# Side-chain swaps in a nanobody against a Rieske domain-containing protein

The starting design is a nanobody that sits against a Rieske domain-containing protein using all three CDR loops and part of its framework. The structures and binding effects described here all come from prediction, and none has been measured.

Target sequence: MMPEWLDVGAETDIPLRGARTVKVAGGEEIALFRTGAGTVYALVNACPHKAGPLSQGIVHGDSVTCPLHNWVISLATGEAQGADKGCTPTIPLRVASGRVLICRQSTLGLAA

Starting nanobody: EVQLVESGGGVVQPGGSLRLSCAASGFTIDYRALYWYRQAAGIERELIARIPSGFPPAYVDSVKGRFTISRDNSENTMYLQMNSLRAEDTGLYYCAKPSSRSTPYGPLYIWGQGTLVTVSS

Predicted complex (target, then binder):
């Protein structure tokens, strides 16, 4: 089965050092981040600890600090930094012609 | 050096089972997200399963209910149990982790070499 790529908006719609959210029907809420260097990342919009909304965190470098408990999450790996232990799923993405595409299959399905 | 090495692929008849392994070295898999991808001939690699930490495993619809991703932290190894295999599951199976390095176009991934699964009728 071929991967399905969803156009979720313009790259420039994501604030620098900020985020916007996308809800895929039937799937998780996804946070789209854009760093100061212009790098775009997509993660499930939940901190590994108690599901704090990462999209509301402070973006710094290639990381975001969750607003609820100050866990620092790498945007590249989804891994908690320092002494914190956990990992938010990353979502594969592409940027084509200024548009952000995410893999629909990556936003679906949890084991029963 | 960070490496992922897949094993356990082979030839199996439809309806059969295989268990793939992804042995990690150069890092510990504890508390990290790991991913299984597959690639059929002439097609891009597709994500089929992920196992994060602090979140349940997730699967694409085409494998949900048939494939189970798991990890054994003491062996530093991730697994993919594949049951009820179908011809369309034929392909090269890779495990992956996101790299800590980034580019303007998003994260880089570290991949294994792949293990071939052939489901022949």
């Amino acid at each position: 089965m071929m991967p399905e790529w969803l156009d979720v908006g313009a790259e420039t719609d994501i604030p620098l050092r900020g985020a916007r959210t996308v809800k895929v029907a039937g799937g998780e809420e996804i946070a789209l981040f854009r760093t100061g260097a212009g790098t775009v990342y997509a993660l499930v919009n939940a901190c590994p600890h108690k599901a704090g909304p990462l999209s509301q965190g402070i973006v710094h470098g290639d990381s975001v600090t969750c607003p609820l408990h100050n866990w620092v999450i790498s945007l590249a790996t989804g891994e908690a930094q320092g002494a914190d232990k956990g990992c938010t799923p990353t979502i594969p993405l592409r940027v084509a012609s200024g548009r952000v595409l995410i893999c629909r299959q990556s936003t679906l399905g949890l084991a029963a | 050096e960070v490496q992922l090495v897949e094993s356990g692929g082979g030839v199996v008849q439809p309806g059969g089972s295989l268990r793939l392994s992804c042995a990690a070295s150069g890092f510990t898999i504890d508390y990290r997200a790991l991913y299984w991808y597959r690639q059929a001939a002439g097609i891009e690699r597709e994500l089929i399963a992920r196992i994060p930490s602090g979140f349940p495993p997730a699967y694409v619809d085409s494998v949900k209910g048939r494939f189970t991703i798991s990890r054994d932290n003491s062996e530093n190894t991730m697994y993919l149990q594949m049951n009820s295999l179908r011809a369309e599951d034929t392909g090269l199976y890779y495990c992956a982790k996101p790299s800590s390095r980034s580019t303007p176009y998003g994260p880089l991934y570290i991949w294994g070499q792949g293990t071939l699964v052939t489901v022949s009728s």

Numbering is sequential along each chain and follows no antibody scheme. CDR1 and CDR2 gather around the target loop running from K85 to T90, while CDR3 lies against target Y41, A76 and T77. The framework reaches the target's N-terminus and its helical residues Q105 and S106. Salt bridges join binder R32, E44 and R50 to target E79, R94 and E28, respectively. Each mutant is built on the best design so far, the incumbent, and compared with it.

1. Swapping F to I at position 55, in CDR2, is predicted to stabilize the complex. The phenylalanine spreads across target A46 to P48 and C87 to P89, whereas isoleucine touches just A46, P48 and T88. Elsewhere, binder Y35 gains packing on target P89 and binder Y37 a hydrogen bond to target S106, while the losses include the salt bridge to target R94. The smaller hydrophobic side chain may let the whole nanobody settle differently. This mutant becomes the incumbent.

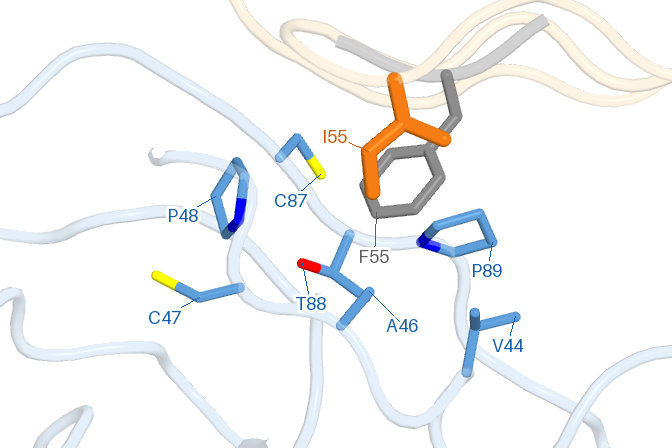
F to I at position 55, with the old side chain gray, the new one orange, and target residues including A46, P48 and T88 blue. In every panel, a dashed line is a polar contact in that particular model; some don't hold up in repeat predictions, and the text doesn't count them.

2. P to N at position 52, also in CDR2, is predicted to destabilize the complex severely. The proline rests against target P89, and without it the nanobody cannot be placed reliably. Its ring probably supplies both a nonpolar surface and a backbone restraint that asparagine lacks. P52 stays.

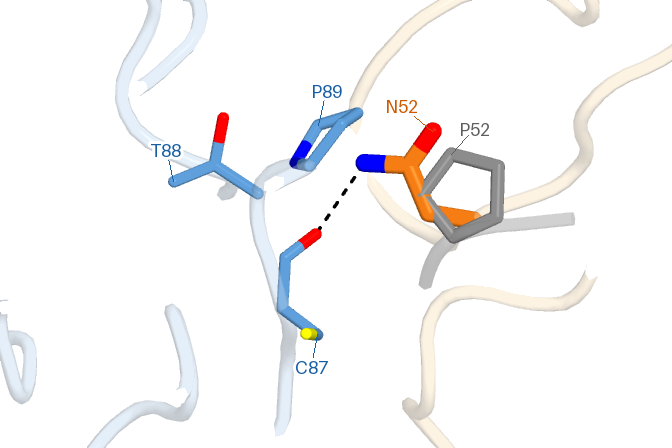
P to N at position 52, beside target C87, T88 and P89.

3. Two CDR3 swaps, S to W at position 99 and Y to A at position 109, together destabilize the predicted complex. In the incumbent, S99 grazes target A76 and T77, while Y109 hydrogen-bonds to target T90 and leans on P92. The mutant's placement is uncertain. Crowding by tryptophan or loss of the tyrosine could be responsible, and neither swap is kept.

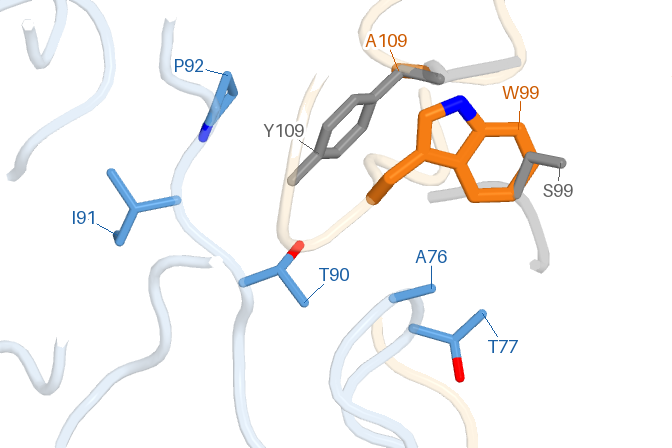
S to W at position 99 and Y to A at position 109, overlaid on the incumbent's pose near target A76, T77, T90 and P92.

4. Pairing R to K at position 32, in CDR1, with Y to L at position 109 is also predicted to destabilize the complex. Lysine still touches target E79 but does not form arginine's salt bridge, despite having the same charge. Leucine holds no lasting contact where tyrosine meets target T90 and P92. Either loss could matter, and the incumbent stands.

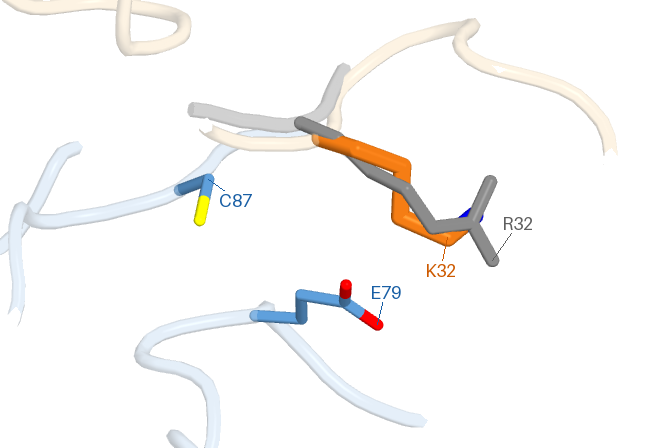
R to K at position 32, with target E79 and C87.

5. With R to N at position 32 alone, the prediction is a large destabilization. No dependable binding arrangement emerges, but asparagine is short and neutral, so it presumably cannot replace arginine's reach to the carboxylate of target E79. R32 is retained.

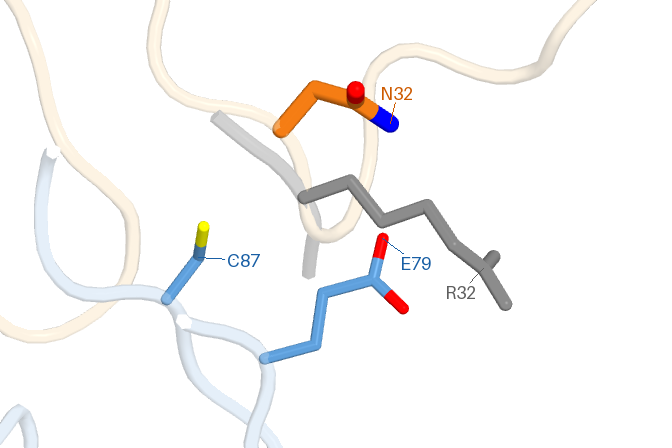
R to N at position 32, with target E79 and C87.

6. Y to T at position 35, in CDR1, and K to Y at position 97, in CDR3, are jointly predicted to destabilize the complex greatly. Y35 lies on target P89 and hydrogen-bonds to the backbone of T90, while K97 only brushes target E79. Threonine may be too short to reach that backbone, but with two swaps and no trustworthy pose, the cause stays open. Both are dropped.

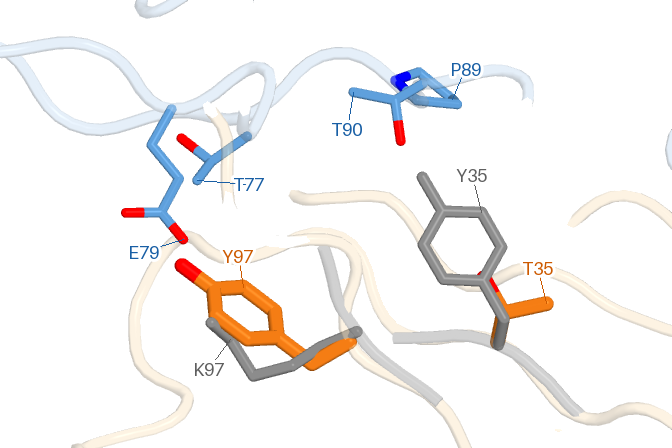
Y to T at position 35 and K to Y at position 97, overlaid on the incumbent's pose near target T77, E79, P89 and T90.

7. A large destabilization is predicted for R to I at position 50, in CDR2. The arginine pairs its charge with target E28 and packs against target P89 and L108. Isoleucine offers nonpolar surface without the length or charge, which may be why the mutant has no well-defined position on the target. R50 remains.

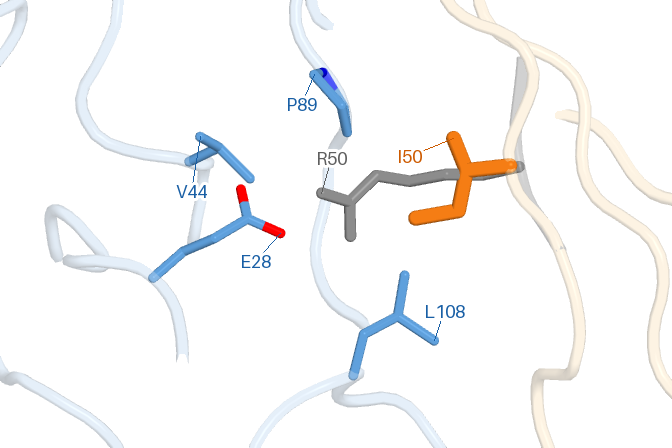
R to I at position 50, overlaid on the incumbent's pose among target E28, V44, P89 and L108.

8. S to R at position 53, in CDR2, leaves predicted stability about unchanged. Either residue touches target G86 and makes a backbone-to-backbone hydrogen bond with target C87, a bond that needs no side-chain atoms. Binder P52 gains contact with target C87, while CDR3 loses some of its hold on target Y41 and T90. The incumbent keeps its serine.

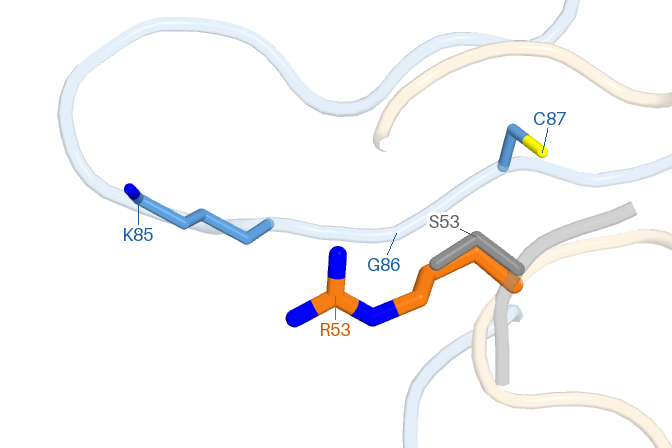
S to R at position 53, alongside target K85, G86 and C87.

9. Combining Y to K at position 35 with S to I at position 53 is predicted to destabilize the complex sharply. Both original residues hydrogen-bond to the target's backbone, Y35 at T90 and S53 at C87. Flexible lysine may replace the aromatic ring poorly, or branched isoleucine may distort CDR2. The structure is too uncertain to decide, and the pair is discarded.

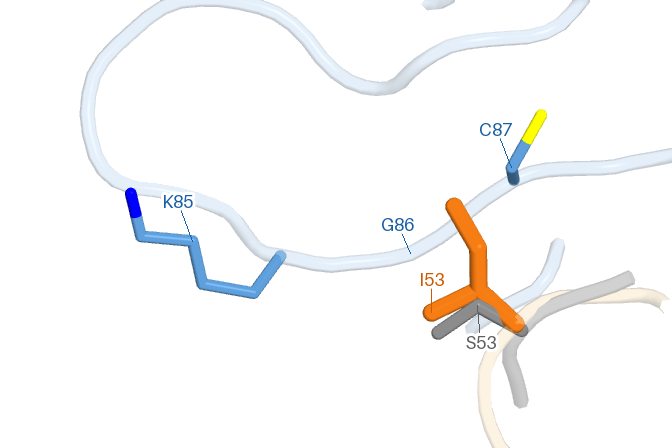
S to I at position 53, overlaid on the incumbent's pose by target K85, G86 and C87.

10. P to T at position 52 is predicted to destabilize the complex. Threonine keeps the packing on target P89, and both it and binder Y31 gain hydrogen bonds to the backbone of target C87. However, packing on target E79 and Q105 is lost, as is binder Y37's hydrogen bond to target S106. Proline's shaping of the loop seems worth more than the added bonds, and it stays.

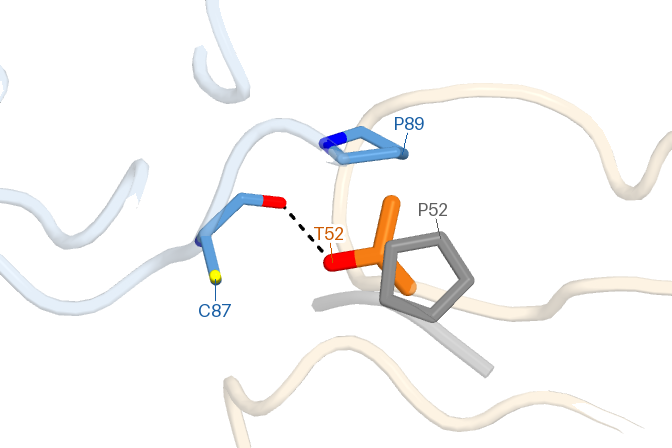
P to T at position 52, next to target C87 and P89.

11. A to G at position 58, in CDR2, is predicted to stabilize the complex. Both residues merely skim target L108, so the contacts do not explain the gain. Removing the methyl group may relieve crowding or permit a backbone shape that alanine resists. G58 joins I55 in the incumbent.

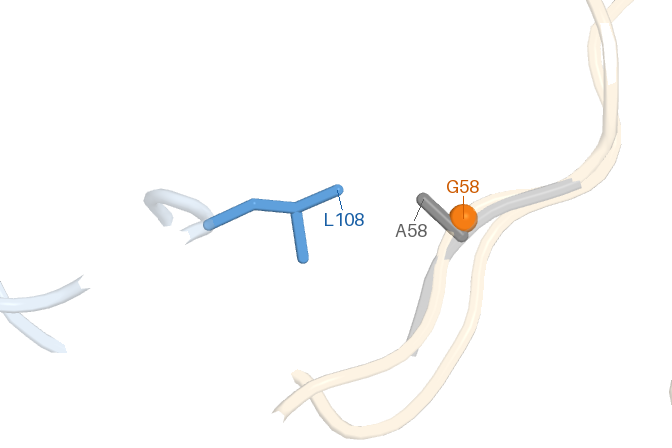
A to G at position 58, near target L108.

12. Predicted stability hardly moves with P to Q at position 104, in CDR3. Proline and glutamine each make only glancing contact with target V95, suggesting that this side chain contributes little here. The incumbent is unchanged.

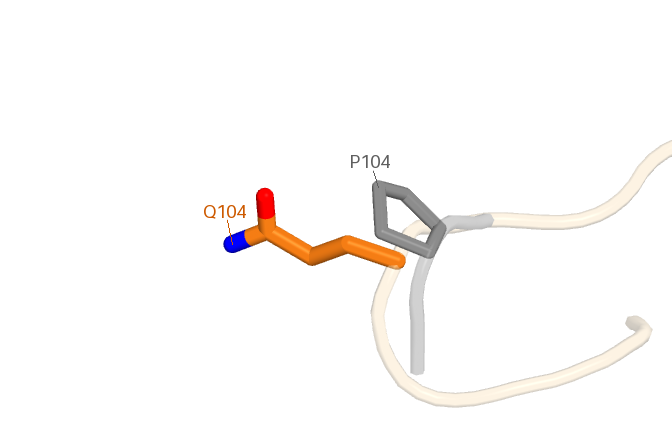
P to Q at position 104, with no target residue close enough to be drawn.

13. Together, S to R at position 53 and P to Q at position 104 are predicted to destabilize the complex strongly. The incumbent's S53 fits against target G86 and C87, and its P104 just reaches target V95, but the mutant finds no convincing fit. Each swap is neutral in an earlier mutant, although the arginine there accompanies A58. The pairing or the newer G58 background could be the cause, and the mutant is set aside.

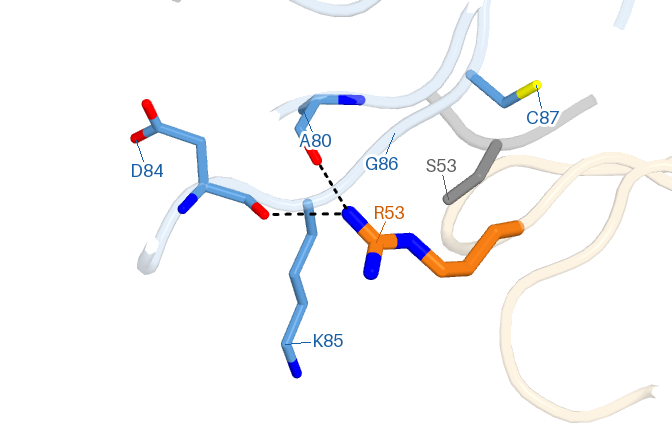
S to R at position 53, with target A80 and D84 through C87.

14. P to Q at position 104 with L to V at position 108, both in CDR3, is predicted to stabilize the complex. Q104 now makes a backbone-to-backbone hydrogen bond with V40 in a target strand, while binder residue 108 has no persistent target contact before or after. Binder E44 gains bonds to target W5 and R94, and binder R50 to the backbone of target S106, as other contacts with target P89, Q105 and S106 lapse. Since glutamine alone is neutral, valine appears to help indirectly, though it may need its partner. Both are carried forward.

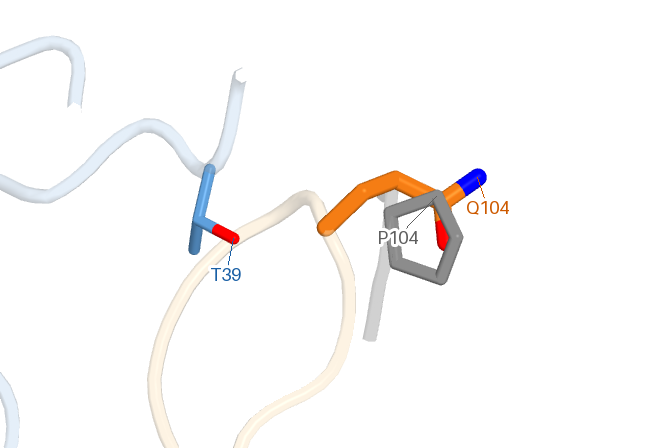
P to Q at position 104, near target T39.

15. On this incumbent, S to R at position 53 alone is predicted to destabilize the complex heavily. Serine's close fit to target G86 and C87 gives way to an unresolved binding mode. The contrast with mutant 8 suggests that the swaps adopted since then leave less tolerance for a long, charged side chain here. S53 stays.

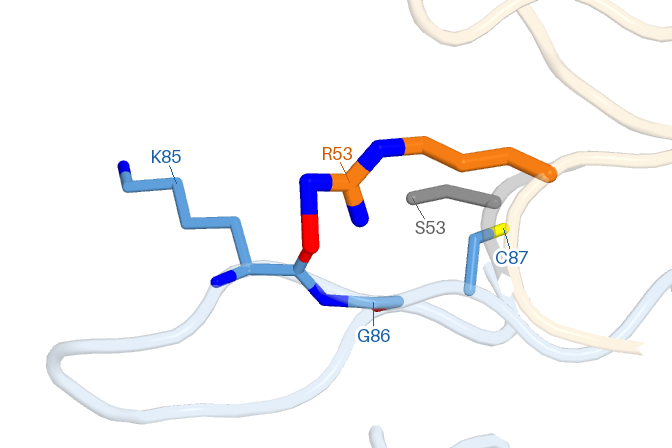
S to R at position 53, beside target K85, G86 and C87.

16. P to N at position 52 plus G to A at position 58 greatly destabilizes the modelled complex. The proline that meets target P89 is gone, a methyl group returns near target L108, and the nanobody's position becomes doubtful. The asparagine could suffice, judging by mutant 2, but this pair cannot apportion the loss. Neither is adopted.

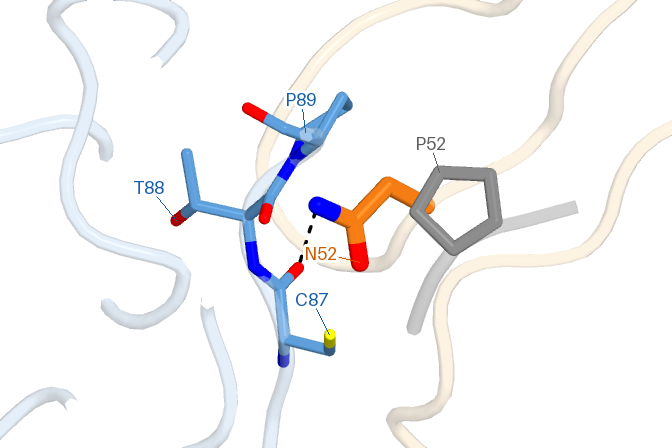
P to N at position 52, with target C87, T88 and P89.

17. R to N at position 32, repeated in this background, is predicted to destabilize the complex severely. Asparagine loses the packing and salt bridge with target E79 and only grazes target C87, while binder I55 slips off target P89. This supports the idea that arginine's reach and charge anchor CDR1, and R32 is kept.

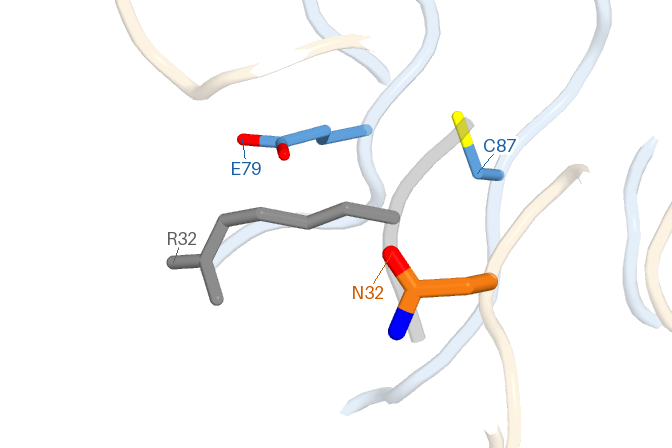
R to N at position 32, near target E79 and C87.

18. By itself, G to A at position 58 brings a large predicted destabilization. Glycine scarcely meets target L108, yet restoring alanine leaves no reliable pose. Contacts again give no explanation, though a need for space or backbone freedom would fit both directions of this swap. G58 remains.

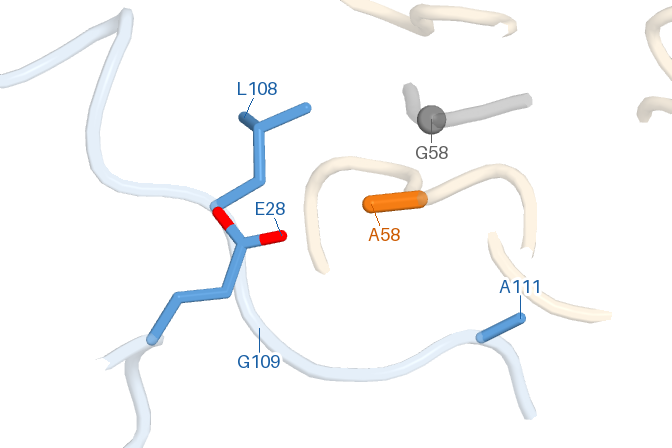
G to A at position 58, with target E28, L108, G109 and A111.

19. P to N at position 52, alone on this incumbent, is predicted to destabilize the complex greatly. With proline's packing on target P89 removed, the nanobody again cannot be positioned with confidence. Both polar replacements fare poorly, consistent with a need for the rigid, nonpolar ring. The incumbent stands.

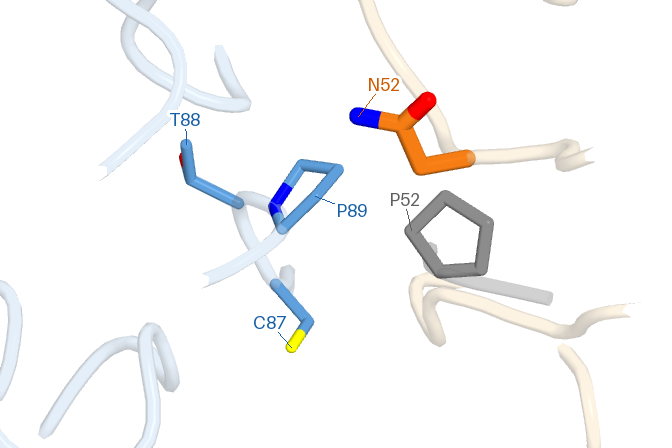
P to N at position 52, alongside target C87, T88 and P89.

The best design overall is mutant 14, which carries F to I at position 55, A to G at position 58, P to Q at position 104 and L to V at position 108. Its complex is predicted to be far more stable than the starting one, although the modelled interface merits only moderate confidence.

Final nanobody: EVQLVESGGGVVQPGGSLRLSCAASGFTIDYRALYWYRQAAGIERELIARIPSGIPPGYVDSVKGRFTISRDNSENTMYLQMNSLRAEDTGLYYCAKPSSRSTQYGPVYIWGQGTLVTVSS

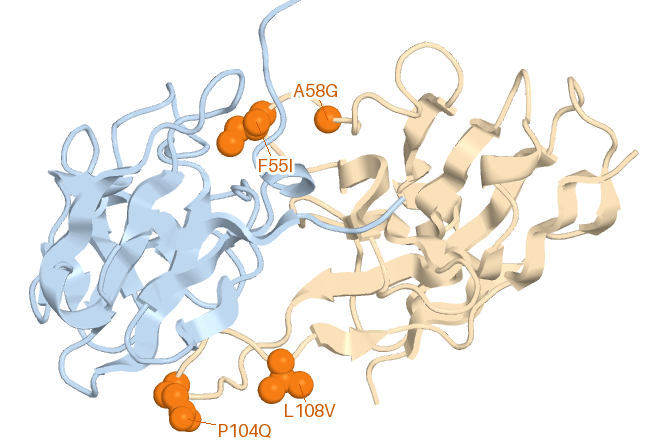
The whole final complex, with the target pale blue, the binder pale orange and the side chains that differ from the start as orange spheres.

The predictions favor a binder that fits closely along the target's K85 to T90 loop, with arginines at binder positions 32 and 50 reaching target E79 and E28. In CDR2 they favor proline at 52 against target P89, a small serine at 53 where the backbones pair, compact hydrophobic isoleucine at 55, and glycine at 58. Binder tyrosines 35 and 109 hydrogen-bond to target T90 and look worth keeping, though neither is changed alone. In CDR3, Q104 and V108 are favored as a pair, with the loop's backbone bonding to target V40.

The same predictions argue against shortening either arginine, putting a polar residue at 52, or restoring the methyl group at 58. Bulk at 53 is also best avoided, since an arginine tolerated in one background is predicted to be very costly a few swaps later.